Recognition of a Mur ligase surface by a helical minibinder

A tyrosine at the end of a target helix stood out in this site, with a hydrophobic patch on one side and a glycine-aspartate-proline loop on the other. It belonged to a Mur ligase N-terminal catalytic domain-containing protein from Nitrospira sp.

Target sequence: MARDPLTVTQLLAALHGQVEVQEQRGDVNRPVHGIADDSRAVTGGSLFVAVKGERVDGHDFIEQAIKAGAGAVIAQAAVASGSVPFVRVADSRKALGLLGSRFYGDPSARLKKSSA

Starting binder, 70 residues: MSEFLELYGLTEEQYNEIIETLKPYIERLKKENFPPIEIKNAIRIALIHQFNIPKADDKLLERIYKEVEQ

Computed backbone of the complex, before any changes:
């Protein structure tokens, strides 16, 4: 049985006490159908999280993500977001991990790591 | 294989544990009706943030996805 989709508001709860939300614009009561950090992996209703990588900066691809159907954008820098809801956070890389864990769930086991 | 894994700082043992961990995870995502593109997004996020492989890229993702789907 399918569960009700999480909204952007509900997913943002995963950041509380972990990543500061610095700005929020637009209606964040929208359902989220996927999470992507690559504009080429955005589907209709995806939450696009702009993350600065080693070779590319995801902030440069926000417009492409919106054209591909992103329903909301999370970013670390203040950027134009057009008509989609926008959330600016202190650390978008950390946010991606927390939001992904909340949305998709975690794998059932983790690599064994001793304290080094 | 070991030369490939060295690019990501992985031993064969670590890689095999990743594969065995991801198999039931992918099965759960399929049962929840996530399409392949979303399953791949979930794996990429997990590789970077749960398995701590910050250099994970499309090559590693595709290798893992193929092996887990077998």
């Amino acid at each position: 049985m399918a569960r009700d989709p999480l909204t952007v508001t509900q997913l943002l709860a995963a950041l509380h006490g972990q990543v500061e939300v610095q700005e929020q614009r637009g209606d964040v009561n929208r359902p989220v159908h996927g999470i992507a950090d690559d504009s080429r992996a955005v589907t209709g209703g995806s939450l696009f999280v702009a993350v600065k990588g080693e070779r590319v900066d995801g902030h440069d691809f926000i417009e492409q993500a919106i054209k591909a159907g992103a329903g909301a954008v999370i970013a670390q820098a203040a950027v134009a977001s057009g008509s989609v809801p926008f959330v600016r956070v202190a650390d978008s890389r950390k946010a991606l991990g927390l939001l992904g864990s909340r949305f998709y769930g975690d794998p059932s086991a983790r690599l064994k790591k001793s304290s080094a | 294989m070991s030369e490939f894994l060295e690019l990501y700082g992985l031993t064969e043992e670590q890689y095999n544990e990743i594969i065995e961990t991801l198999k039931p995870y992918i099965e759960r995502l399929k049962k929840e009706n996530f399409p392949p593109i979303e399953i791949k997004n979930a794996i990429r996020i997990a590789l970077i943030h749960q398995f701590n492989i910050p250099k994970a890229d499309d090559k590693l993702l595709e290798r893992i996805y193929k092996e887990v789907e077998q």

None of these binders was made or assayed, and every structure and outcome was computed. In the starting model, binder Leu29, Phe34, Glu38 and Ala42 surrounded that tyrosine, target Tyr104. The binder's second helix followed the target loop from Gly105 to Pro107, while its third crossed target Ile35 and Leu96. Each mutant was made from, and compared with, the best design so far, called the reference.

1. Q14N, L29V and R44L weakened predicted binding. Binder Val29 only grazed target Tyr104, where leucine had packed, and binder Leu44 could not keep arginine's salt bridge to target Asp37. Either loss may have mattered, whereas binder position 14 had no lasting contact before or after.

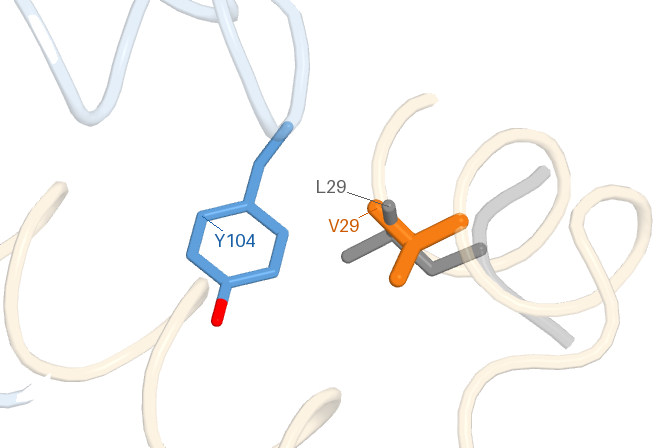
Binder replacement L29V is shown beside target Tyr104, with the old side chain gray, the new one orange and the target blue. Throughout, dashed lines are the polar contacts of just the one model drawn; the text follows the consensus of the predictions, so the two can differ.

2. With L22I, E32D and A42M, predicted binding was much weaker. Binder Met42 still lay against target Tyr104, and binder Ile22 gained packing on target Pro107, but binder Tyr25 and Arg28 lost their hydrogen bonds to the target loop's backbone. The longer methionine may have nudged the second helix out of register.

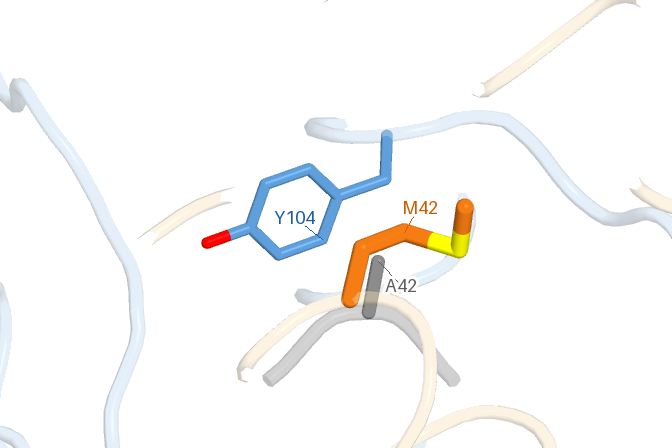
Binder replacement A42M is shown beside target Tyr104.

3. R28L, E32A and R44W were expected to hurt binding greatly. The mutant could not be placed reliably, so its contacts were unknown. In the reference, binder Arg28 had bonded to the backbone of target Asp106 and binder Arg44 had paired with target Asp37, polar roles that hydrophobic replacements probably could not fill.

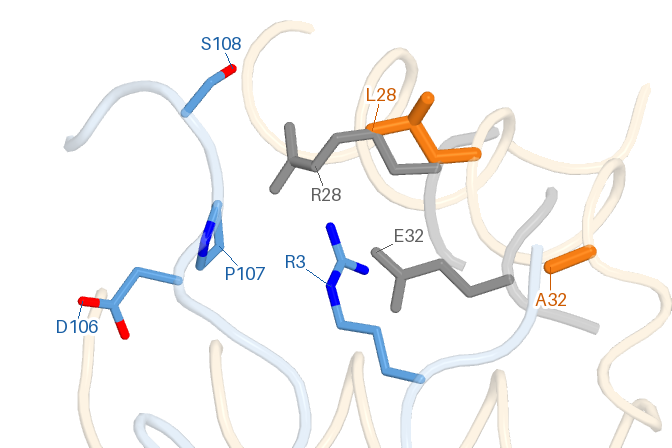
R28L and E32A are overlaid on the reference pose near target Arg3, Asp106, Pro107 and Ser108.

4. The combination of R28H, L29V and F51Y gave weaker predicted binding. Binder His28, shorter than arginine, lost the bond to the target Asp106 backbone, and binder Tyr51 gave up phenylalanine's packing on target Pro107 and Leu111. Binder Val29 did pack on target Tyr104 this time.

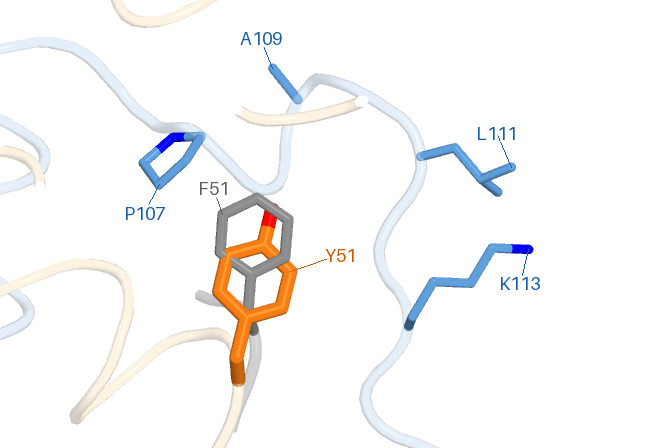
Binder replacement F51Y is shown with target Pro107, Ala109, Leu111 and Lys113.

5. R28L, E38K, R44K and Q50R left predicted binding far weaker, and no trustworthy complex emerged. Each replacement altered a polar contact of the reference, including the hydrogen bonds from binder Glu38 to target Thr43 and Tyr104. Lysine cannot accept such bonds, but its effect could not be separated from the rest.

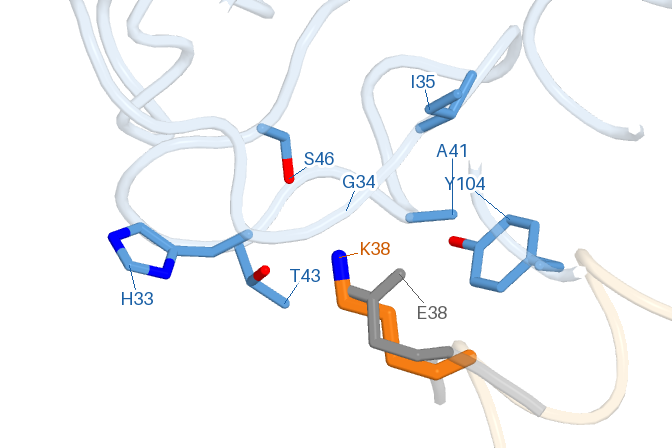
E38K is overlaid on the reference pose near target His33, Ile35, Thr43 and Tyr104.

6. I45S alone was expected to hurt severely. Binder Ile45, in the third helix, had rested on target Ile35 and Leu96, and with serine there the binder found no convincing orientation. A small hydroxyl side chain covers little nonpolar surface, which suggested that burial of this patch anchored the interface.

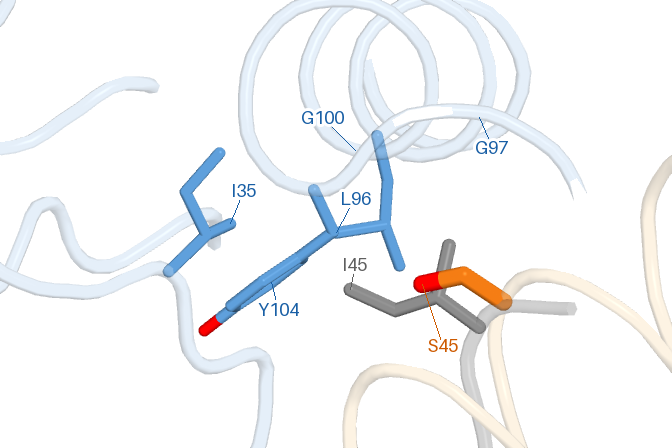
I45S is overlaid on the reference pose near target Ile35, Leu96 and Tyr104.

7. After F34L, I45M and D58Q, predicted binding was weaker. In the binder's loop, Leu34 kept contact with target Tyr104 but lost target Phe103. Binder Met45 lay on target Leu96 and Tyr104 but left target Ile35. Both replacements were hydrophobic, so shape may have mattered as well.

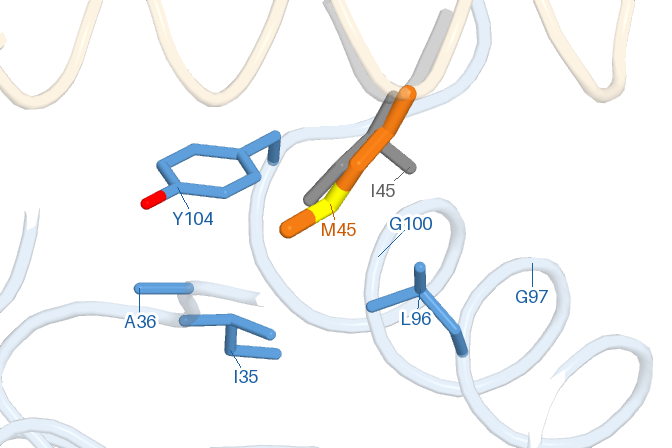
Binder replacement I45M is shown among target Ile35, Leu96, Gly100 and Tyr104.

8. Y25M, R44Q and K55A were expected to hurt. Binder Tyr25 had stretched along target Gly105, Asp106 and Pro107 and bonded to the glycine's backbone, whereas methionine reached only the proline. Binder Gln44 reduced the salt bridge with target Asp37 to a hydrogen bond, and binder Arg28 let go of the target loop.

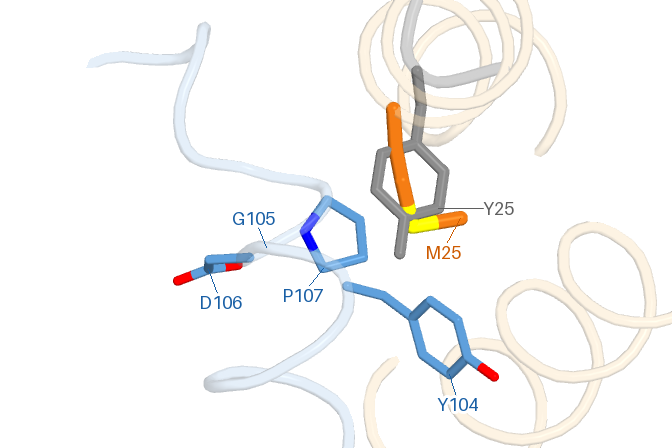
Binder replacement Y25M is shown with target Tyr104 through Pro107.

9. Q50H, K55Y, A56V and D58S strengthened predicted binding, and this mutant became the reference. Binder Lys55, in a loop, had only brushed target Glu54; tyrosine both packed on and hydrogen-bonded to target Arg55, whose flat guanidinium group suits an aromatic partner. Binder His50 traded glutamine's bond to target Asp106 for packing on target Pro107, while binder Val56 and Ser58 made no lasting contact. The tyrosine was a plausible source of the gain, but was not tried alone.

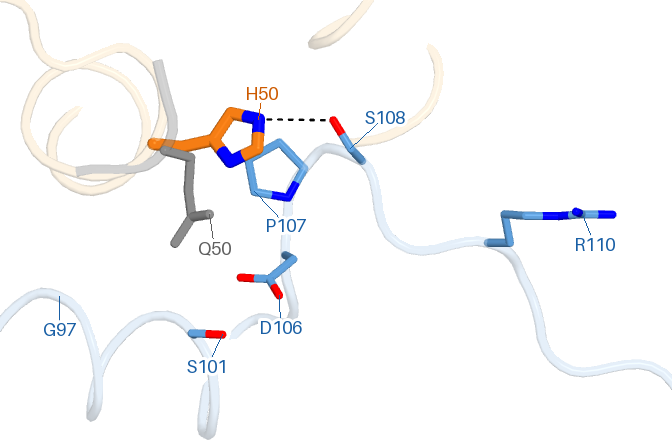
Binder replacement Q50H is shown with target Ser101, Asp106 and Pro107.

10. L22R made predicted binding weaker, although it turned a glancing contact with target Pro107 into a salt bridge with target Asp106. Binder Tyr25 lost its bond to target Gly105, and binder Arg28 moved from the backbone of target Asp106 to that of Tyr104 and Gly105. The new ion pair apparently did not repay the disturbance.

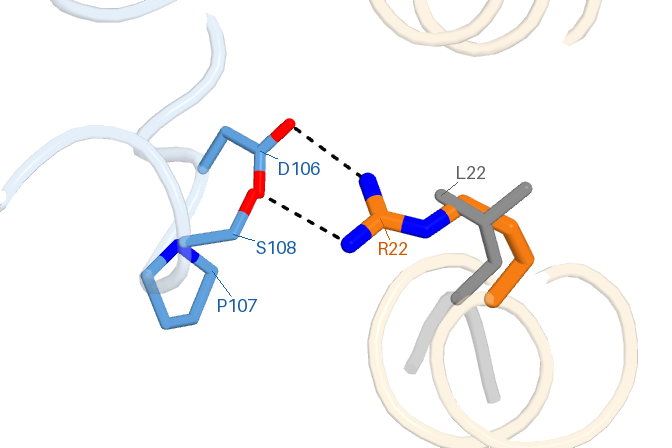
Binder replacement L22R is shown with target Asp106, Pro107 and Ser108.

11. R28Q, I45V, H49R and H50Y were expected to hurt substantially. Binder Gln28 no longer held the target loop. Binder Val45 kept only target Gly100, losing Ile35, Leu96 and Tyr104, and binder Arg49 kept only target Gly97. New hydrogen bonds from binder Tyr50 to target Ser101 and Asp106 seemingly could not compensate.

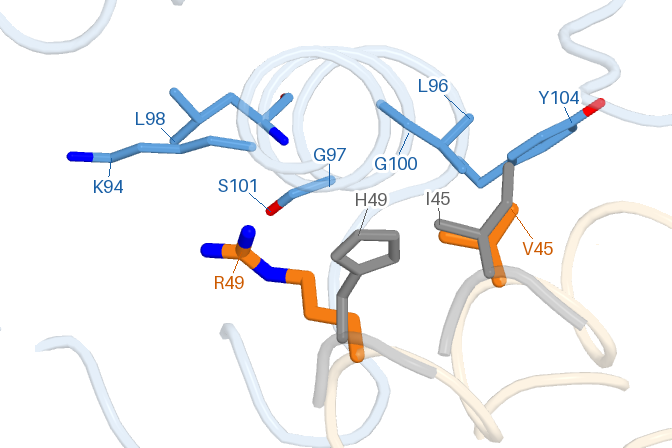
Binder replacements I45V and H49R are shown with target Leu96, Gly97, Gly100 and Tyr104.

12. With I37V, H49A and H50Y, predicted binding was essentially unchanged, and the reference was kept. The smaller binder Val37 and Ala49 drew back from the target, at Ala41 and Thr43 and at Arg93, Leu96 and Gly97 respectively. Gains may have offset this: binder Tyr50 reached target Ser108, and the backbone of binder Ile48 bonded to target Arg93.

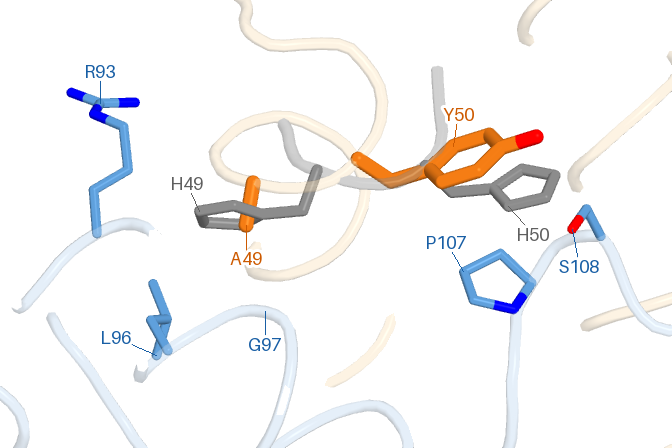
Binder replacements H49A and H50Y are shown with target Arg93, Leu96, Pro107 and Ser108.

13. H49T by itself was expected to help, and it was carried forward. Binder Thr49 kept histidine's packing on target Leu96 and Gly97 but released target Arg93, while binder Arg44 gained contact with target Asp38. A compact side chain that still reached the target helix may have fitted best, consistent with the earlier arginine and alanine mutants.

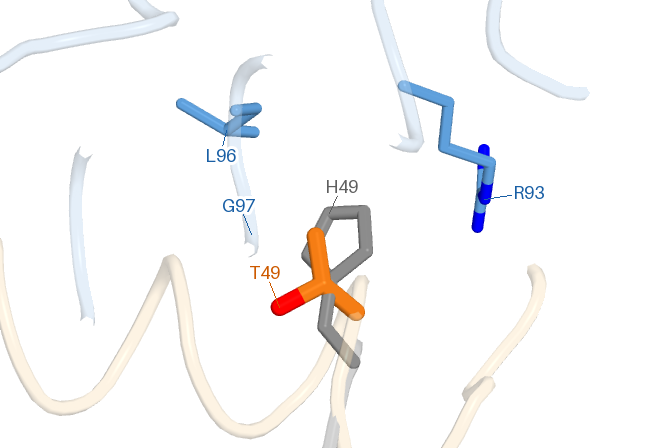
Binder replacement H49T is shown with target Arg93, Leu96 and Gly97.

14. E38N, V68A and E69Q gave stronger predicted binding, and all three entered the reference. Binder Asn38 packed on target Tyr104 in place of glutamate's hydrogen bonds to target Thr43 and Tyr104. Positions 68 and 69, in the binder's fourth helix, stayed clear of the interface. The contacts did not explain the gain.

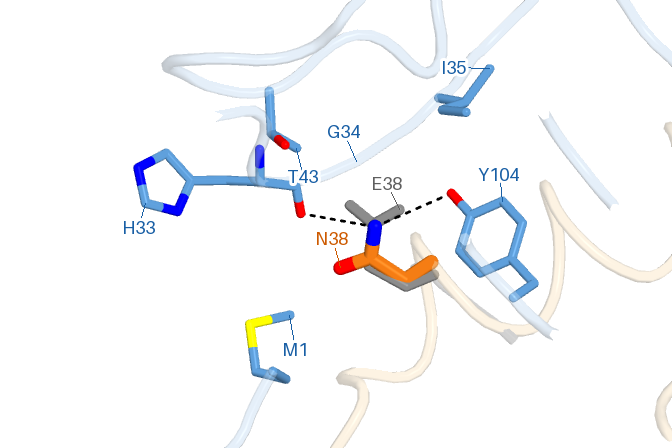
Binder replacement E38N is shown with target His33, Thr43 and Tyr104.

15. For N41H, I45T and F51L, predicted binding was much weaker. Binder His41 kept asparagine's bond to the target Ala41 backbone and added one to target Ile35. Binder Thr45, however, retained only target Leu96, losing Ile35 and Tyr104, and this seemed the likelier cause given the result with serine. Binder position 51 had no stable contact in either form.

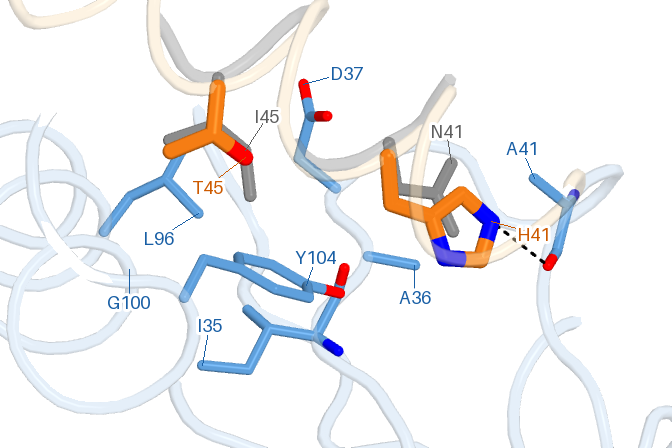
Binder replacements N41H and I45T are shown with target Ile35, Ala41, Leu96 and Tyr104.

16. The single replacement L29S was expected to hurt greatly. Serine lost leucine's contact with target Tyr104. Nearby, binder Tyr25 switched its backbone partner from target Gly105 to Tyr104, and binder Arg28 lost its bond to target Asp106. Leucine therefore appeared both to cover the target tyrosine and to position the second helix.

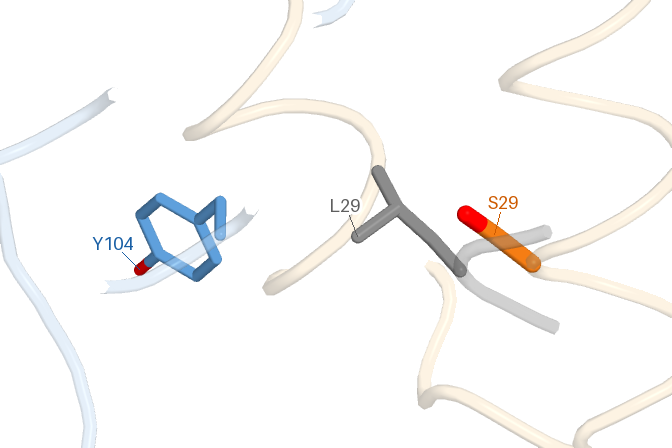
Binder replacement L29S is shown beside target Tyr104.

17. N38D, A42S and A46M sharply weakened predicted binding, and the binder shifted on the target. Binder Ser42 and Met46 still met target Tyr104 and Pro107 respectively, but binder Asp38 only skimmed the tyrosine and binder Ile45 lost it. Added polarity beside the ring, or added bulk beside the proline, could have been responsible.

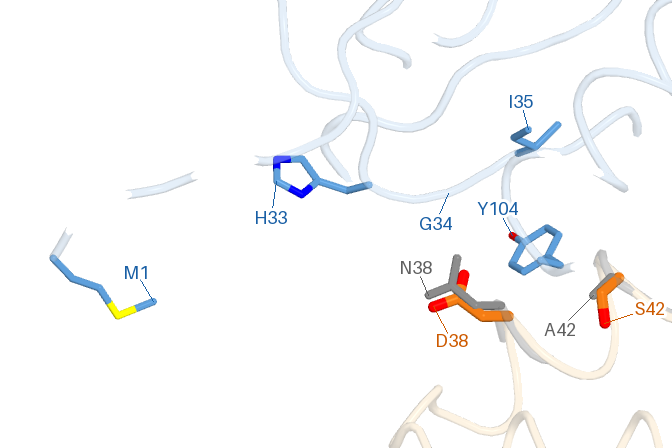
Binder replacements N38D and A42S are shown with target His33, Gly34 and Tyr104.

18. Together, L29I, F34H, A42E and Y55T were expected to hurt severely, and the modelled placement was too uncertain to yield contacts. The first three altered binder residues that had enclosed target Tyr104, with glutamate probably bringing a charge into a snug nonpolar space. The last removed the ring that had engaged target Arg55.

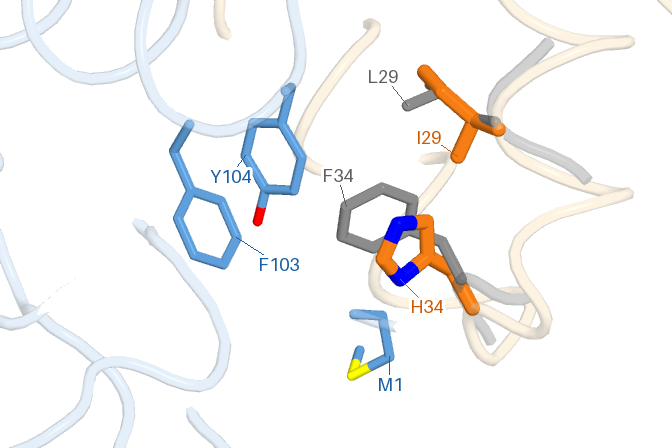
F34H and L29I are overlaid on the reference pose near target Met1, Phe103 and Tyr104.

The best design was mutant 14, which carried E38N, H49T, Q50H, K55Y, A56V, D58S, V68A and E69Q. Its predicted binding was far stronger than that of the starting binder, and its interface was modelled with confidence.

Final sequence: MSEFLELYGLTEEQYNEIIETLKPYIERLKKENFPPINIKNAIRIALITHFNIPYVDSKLLERIYKEAQQ

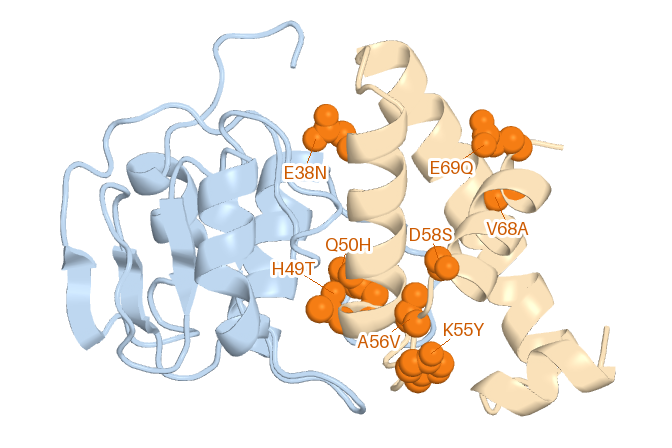
The final complex is shown with the target pale blue, the binder pale orange and the side chains that differ from the start as orange spheres.

The predictions favored a closely fitted hydrophobic center: binder Ile45 on target Ile35, Leu96 and Tyr104, with binder Leu29, Phe34 and a small Ala42 around the tyrosine. Single replacements supported Ile45 and Leu29 directly, while the case for the others came from combined ones. Around this center, the favored polar contacts joined binder Tyr25, Arg28 and Asn41 to the backbone of target Gly105, Asp106 and Ala41 respectively, and binder Arg44 to the carboxylate of target Asp37.

They also favored a compact binder Thr49 against target Leu96 and Gly97. A neutral binder Asn38 beside target Tyr104, binder His50 on target Pro107 and an aromatic binder Tyr55 on target Arg55 were favored as parts of groups. The predictions argued against shrinking binder positions 29 and 45 or making them polar, against bulk or polarity at binder position 42, and against gaining new polar contacts at the expense of the central packing or the hold on the target loop's backbone.